Designing a small binder for shikimate kinase

How does a small helical protein settle against a surface where greasy side chains lie among charged ones? That is the problem posed by this site on shikimate kinase from Eubacteriaceae. Burying a nonpolar group is generally favorable, while burying a charge without a partner is costly.

Target sequence: MKNNISIIGFMGTGKSAIGRNVARELDFSFVDLDRYMEEKLGMRIGEYFSAYGEAEFRKIEQLSLEEVLANDHQVISTGGGIVLLEENRKLLREKTYVVSLKANAKTIYYRVKRNNRRPLLRTQKPLKAINRLLKERRGLYDFGDLSLYTDNETIIELAKKIAQNYKSHILD

The starting binder, 74 residues long: LNYKDFKTYQSQMLYAMVKQRKKELKEAIKSGDPKLIKKAKDRYELAQLELSLSMLLAENGYDDYYNYYDDYFN

The two are predicted to dock like this:
Amino acid sequence: MKNNISIIGFMGTGKSAIGRNVARELDFSFVDLDRYMEEKLGMRIGEYFSAYGEAEFRKIEQLSLEEVLANDHQVISTGGGIVLLEENRKLLREKTYVVSLKANAKTIYYRVKRNNRRPLLRTQKPLKAINRLLKERRGLYDFGDLSLYTDNETIIELAKKIAQNYKSHILD
Amino acid sequence: LNYKDFKTYQSQMLYAMVKQRKKELKEAIKSGDPKLIKKAKDRYELAQLELSLSMLLAENGYDDYYNYYDDYFN
């Protein structure tokens, strides 16, 4: 029986906001893995990465995931790179009800296009750039127990849907 | 890039990643191997794209991680 929920997905899908609302719906704790790591390390995670390198960061990230998963009744939001290691995908599948959040490239583009002061990169084709990023991550977020598109639903609607699907899952 | 614009864990991490990919590209160029150079250049460009997108999303209220602004004003 899976007593934890994990929220994974590409940037701009609302993982943290949706995760906090799911935790509220279920009376679960909310855990941000990056915040957990920062507190554990006593330094900013970007500083740790710069000082010790990517390989050491991924080791600490994986160990921190294991530590958090020793508790139950949690909604866990994860860093975008968590899915890059197969060991992390395996832990999430085995120990959590995995919710994968998705958004279409057009939706992500509309979420950023109002920023005339900072164009998306120096590129002339921002939608193409977003599609390239989504393509690089294709498949890495597909191992979830539940997949939801965030394009046309509110954070509250998505959180209630997740909570209801989770409750149905544990009653099977 | 202004350091003060890194309001989220994701943007901070991606900034560190961009710097690492730049170092890797410099080493690949020194090697003279066209395949290594192309791979390193593609990785550097992808990291730059990710950082830019993460910062724009955060500025427009669509960050995927802890949002200090929402907690601060709610």

The structures here are models, and every effect on binding is a prediction drawn from them. Each candidate is made from, and compared with, the best design so far, called the parent. Mutations always belong to the binder.

Is Gln12Ser+Ala16Gly+Gln20Tyr predicted to lose affinity? No, it gains a great deal in the model and becomes the parent. All three positions lie in the first helix. Ser12 and Gly16 only graze the target, where Gln12 leaned on its Arg44 and Ala16 on its Gly46 and Phe49. Tyr20 lies against target Phe49 and Gly53, improving on the faint touch of Gln20. Smaller residues may let the helix settle while the ring adds nonpolar contact, but the effects cannot be separated.

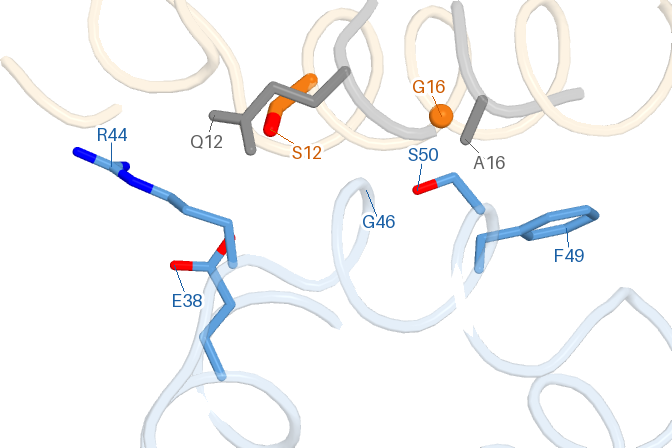
Ala16Gly and Gln12Ser near target Glu38, Arg44, Gly46, Phe49 and Ser50, with old side chains gray, new ones orange and target residues blue. Each close-up shows one of several predicted models, with close polar atoms joined by dashes; the description keeps to bonds found in a majority of the models.

Is Ser12Ala+Asp42Tyr+Leu53Tyr a better binder than the parent? No, it is predicted to be poorer. Ala12 remains marginal, and Tyr42 in the second helix gains a hydrogen bond to target Glu136. Further along, Leu53 sat among the target's Phe10, Met11, Ile108, Val112, Ile130 and Leu133. Tyr53 bonds to the Met11 backbone but loses Val112 and Ile130, suggesting that a long, polar-tipped ring fits this greasy pocket badly.

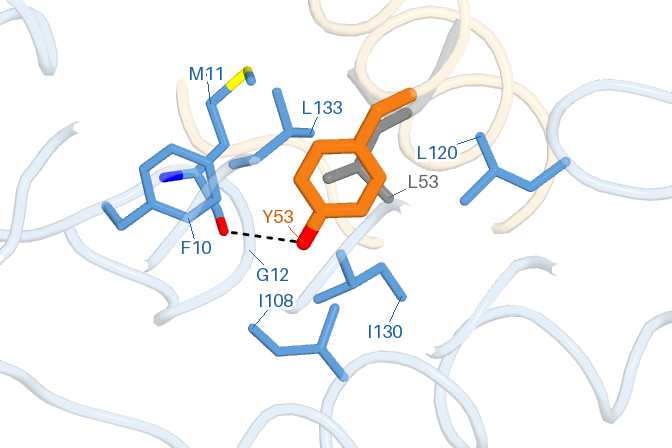
Leu53Tyr amid target Phe10, Met11, Ile108, Ile130 and Leu133.

Would the model agree that Tyr3Phe+Ser52Asp binds better? It would disagree, rating it about equal, so the parent stays. In the N-terminal loop, Phe3 keeps the tyrosine's contact with target Arg44, Gly46 and Glu47 but loses its hydrogen bond to Ser50. Asp52 in the second helix, where serine made little contact, forms a salt bridge with target Arg122. The exchange brings no net benefit.

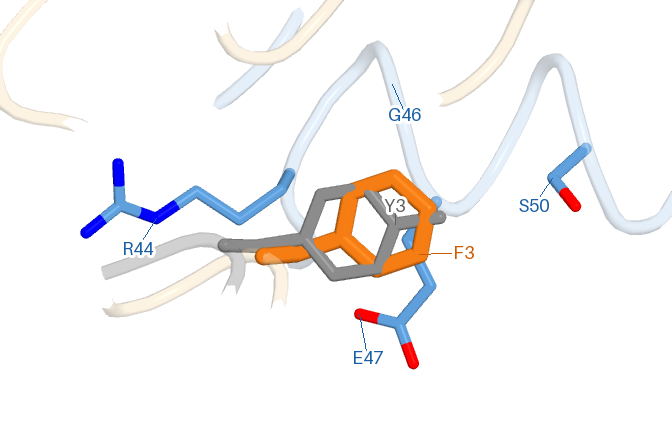
Tyr3Phe beside target Arg44, Gly46, Glu47 and Ser50.

Is Tyr3Phe+Gln10Glu good or bad for predicted binding? Neither. Phe3 again keeps the ring contacts without the hydrogen bond. In the first helix, Glu10 trades the glutamine's contact with target Met11 for a salt bridge to Lys15, while binder Asp70 loses its bridge to target Arg20. These changes may cancel.

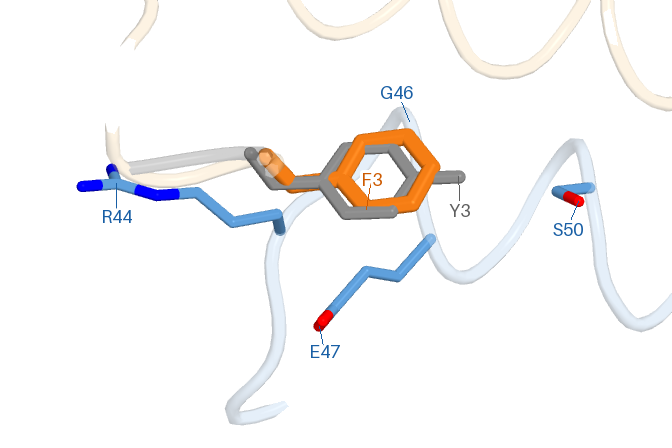
Tyr3Phe with target Arg44, Gly46, Glu47 and Ser50.

Does Tyr20Asn+Glu45Gln lose affinity? Yes, a loss is predicted. Asn20 still meets target Phe49 but no longer reaches Gly53. Position 45 in the second helix only brushes target Arg132, before and after. The missing ring is the likelier cause, although the lost charge could contribute.

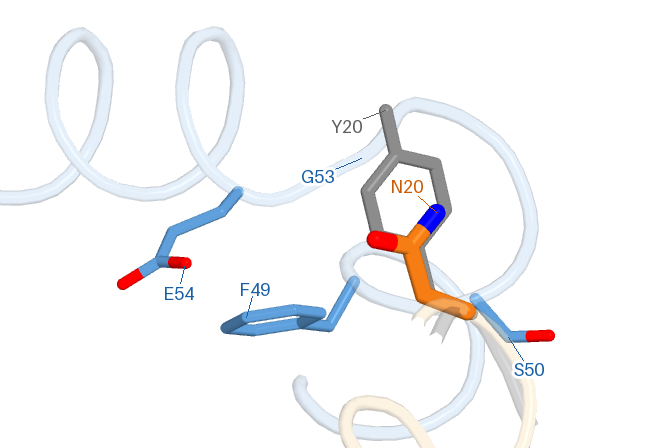
Tyr20Asn near target Phe49, Ser50, Gly53 and Glu54.

Is Leu46Ala+Leu57Phe the better binder? No, the model finds it poorer. Both sit in the second helix. Ala46 gives up most of the leucine's contact with target Arg132, Leu133 and Glu136. Phe57 keeps target Met11, Gly12 and Val112 and adds Ile108 and Arg111, but binder Leu53 loses target Phe10 and Ile108. The ring may crowd its neighbor while the alanine leaves a gap.

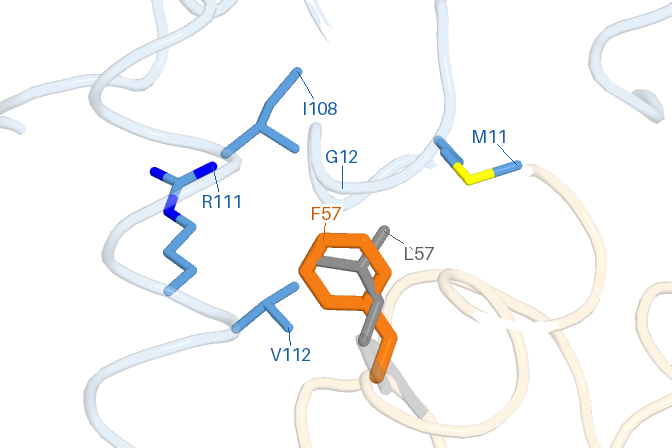
Leu57Phe against target Met11, Gly12, Ile108, Arg111 and Val112.

Is it fair to claim that Gln10Glu+Ser52Asp+Tyr68Glu binds better? No, it is computed to be about equal. This time Glu10 stays against target Met11, and Asp52 bonds to the backbone of target Leu120. In the third helix, Glu68 loses the tyrosine's hydrogen bonds to target Glu38 and Arg44. Both repeated mutations find different partners than before, so their earlier salt bridges look unreliable.

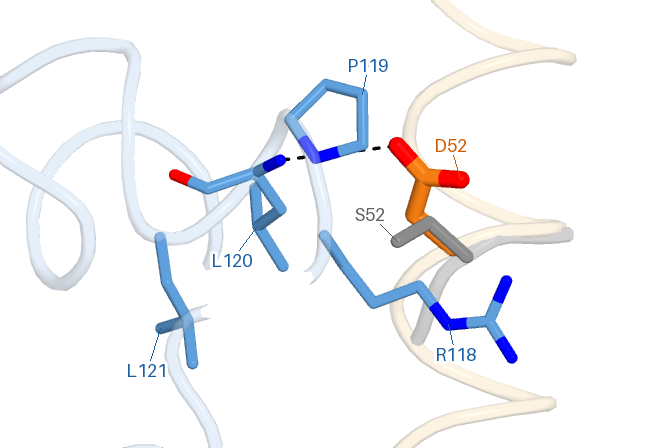
Ser52Asp beside target Arg118, Pro119, Leu120 and Leu121.

Good or bad for binding: Lys4Trp+Tyr9Ile+Met55Asp? Neither, by prediction. Trp4 in the N-terminal loop rests on target Arg44, which lysine only skimmed. Ile9 in the first helix keeps the tyrosine's contacts with target Asp34, Arg35 and Glu38 and adds Ile45. Asp55 in the second helix turns a faint touch on target Arg118 into a salt bridge. Losses elsewhere, including the bridge from binder Asp70 to target Arg20, may offset these additions.

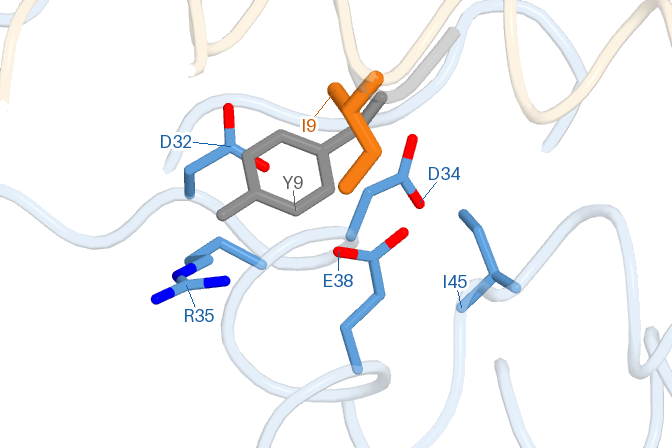
Tyr9Ile near target Asp34, Arg35, Glu38 and Ile45.

Does Glu50Asn+Leu56Phe+Tyr65Leu lose affinity? Yes, the predicted loss is large. In the second helix, neutral Asn50 forfeits the salt bridge to target Arg137, while Phe56 spreads beyond the leucine's contacts to target Leu120 and Leu121. In the following loop, Leu65 loses the tyrosine's hydrogen bonds to target Lys15 and Gly80. The whole binder shifts, making blame hard to assign.

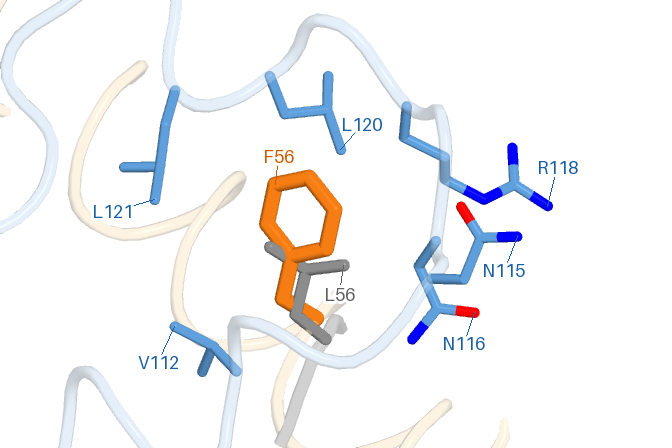
Leu56Phe among target Val112, Asn116, Arg118, Leu120 and Leu121.

Is Tyr3Phe+Gly16Thr a better binder than the parent? No, it is modeled as far poorer. Where glycine hardly met the target, Thr16 presses on its Phe49 and Ser50 and bonds to its Gly46 backbone. Phe3 loses steady contact, and binder Lys23 loses its bond to target Ser50. Since Tyr3Phe was tolerated earlier, the branched threonine probably acts as a wedge.

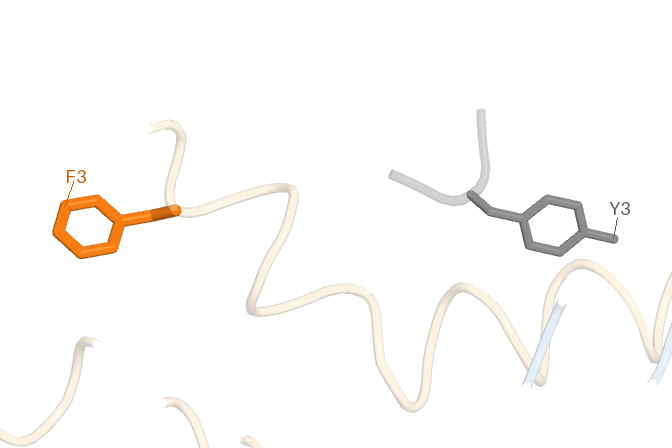
Tyr3Phe, with the old binder laid onto the new pose and no target residue near enough to draw.

Would the model agree that Tyr3Phe+Asp63Gly binds better? It would, and this candidate becomes the parent. Phe3 keeps the ring's usual contacts. In the loop after the second helix, Asp63 only grazed target Ser16 and Gly63 has no steady partner, but binder Tyr66 now hydrogen-bonds to target Glu38 and Arg44. Glycine may let the loop rearrange, though it is never tested alone.

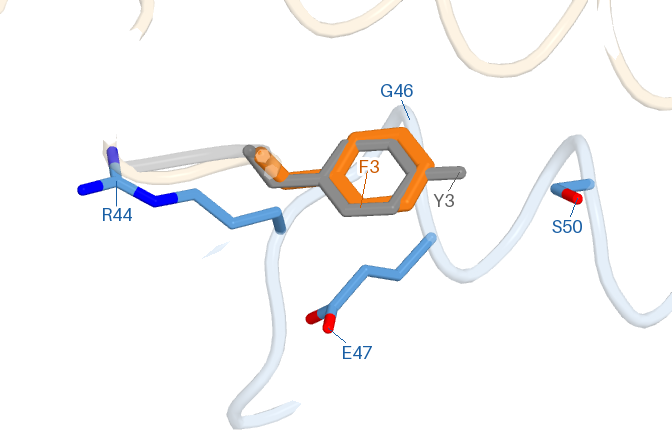
Tyr3Phe next to target Arg44, Gly46, Glu47 and Ser50.

Is Leu14Ile+Leu56Ala+Asp64Glu good or bad for predicted binding? Neither. Position 14 in the first helix still only skims target Met11. Ala56 keeps target Val112 but loses Asn115, Arg118 and Leu120. In the loop, Asp64 sat near the like charges of target Asp32 and Asp34; the longer Glu64 remains near Asp32 but forms salt bridges with target Arg20 and Arg35. Better charge pairing may pay for the lost packing.

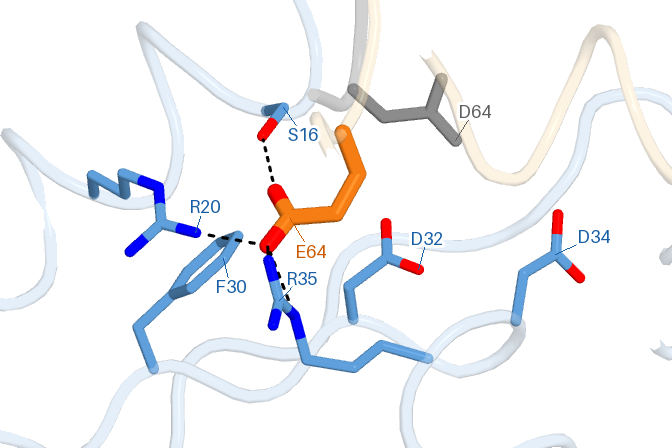
Asp64Glu near target Ser16, Arg20, Asp32, Asp34 and Arg35.

Does Glu50Tyr+Tyr66Gln lose affinity? Yes, according to the model. Tyr50 adds contact with target Phe10 and hydrogen-bonds to Glu136 and Arg137, but the salt bridge is gone. Gln66 loses the loop tyrosine's hold on target Glu38 and Arg44. Either loss could outweigh the new contacts.

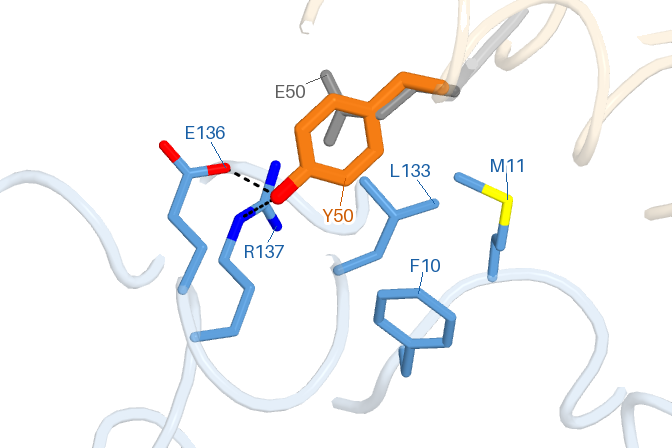
Glu50Tyr among target Phe10, Met11, Leu133, Glu136 and Arg137.

Is Glu50Ile+Ser52His the better binder? No, it is predicted to be much poorer. Ile50 still meets target Met11 and Leu133 but cannot pair with Arg137. The bulkier His52 reaches target Arg118 and Leu120, while binder Leu53 loses target Ile108. Every candidate replacing Glu50 fares worse, which points to its charge, although each carries other mutations.

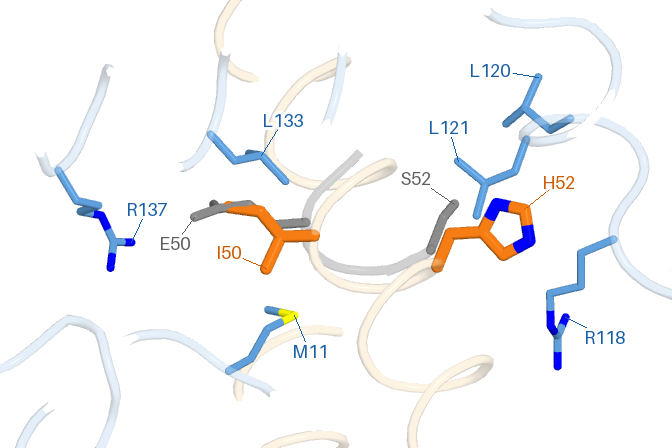
Glu50Ile and Ser52His with target Met11, Arg118, Leu120, Leu133 and Arg137.

Is it fair to claim that Arg21Glu+Glu59Trp+Tyr66Asn binds better? No, its computed binding is far worse. Glu21 in the first helix turns a salt bridge with target Glu54 into a meeting of like charges. Trp59 in the second helix rests on target Asn115 but loses the hydrogen bond to it and the bridge to Arg118. Asn66 has no steady partner. Each change plausibly contributes.

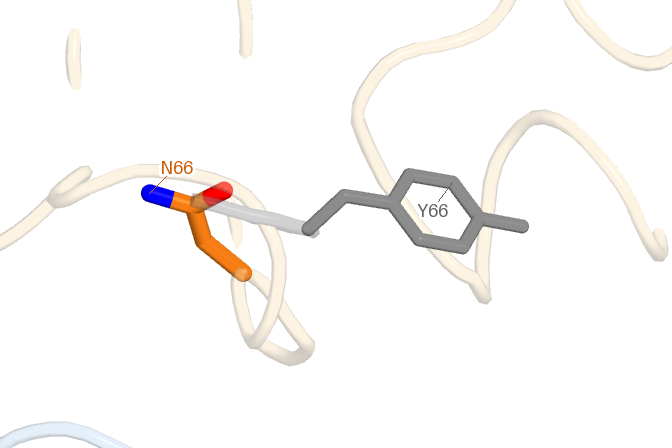
Tyr66Asn, with the old binder laid onto the new pose and no target residue within drawing range.

Good or bad for binding: Phe3Tyr+Gly16Ala? Bad, in the prediction. Tyr3 makes the same contacts as phenylalanine, without regaining its bond to target Ser50. Ala16 sits more firmly than glycine against target Gly46, Phe49 and Ser50, while binder Tyr66 loses its bond to target Arg44. As with threonine, added bulk at position 16 may hold the helix away, though position 3 changes too.

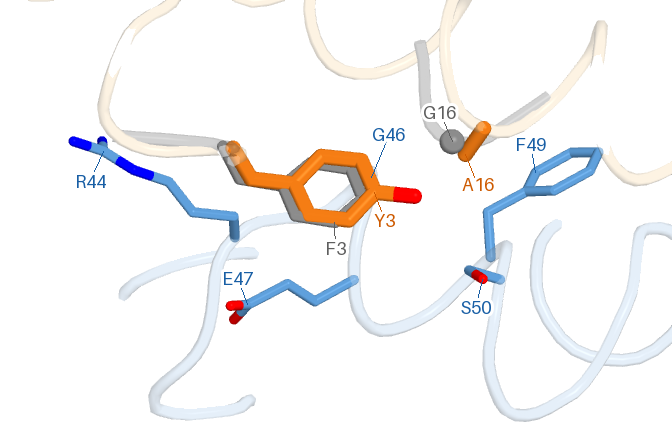
Phe3Tyr and Gly16Ala near target Arg44, Gly46, Glu47, Phe49 and Ser50.

The best design overall carries Tyr3Phe+Gln12Ser+Ala16Gly+Gln20Tyr+Asp63Gly. It is predicted to bind far better than the starting binder, with a confidently modeled interface.

Its sequence: LNFKDFKTYQSSMLYGMVKYRKKELKEAIKSGDPKLIKKAKDRYELAQLELSLSMLLAENGYGDYYNYYDDYFN

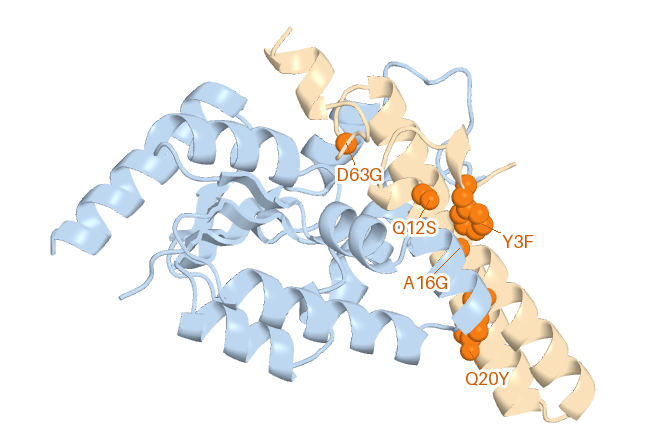
The final complex, with the target pale blue, the binder pale orange and side chains that differ from the start as orange spheres.

What does this target want from a binder? With the caution that no mutation is tested alone, the predictions favor two nonpolar patches. In the first helix, binder Met13, Met17 and Tyr20 cover target Phe49, with glycine at 16 apparently allowing a close approach and a ring at 3 resting nearby. In the second, leucines at 46, 49, 53 and 57 line the surface around target Met11, Val112 and Leu133.

Around these patches, the predictions favor matched charges: binder Glu50 with target Arg137, Glu59 with target Arg118, and Arg21 and Arg43 with target Glu54. In the binder's loop, they favor glycine at 63 and a tyrosine at 66 that reaches target Glu38 and Arg44. They disfavor a side chain at 16, large rings at 53 or 57, shrinking 20 or 46, neutralizing 50 and placing an acid at 21. Extra peripheral salt bridges bring no clear predicted gain.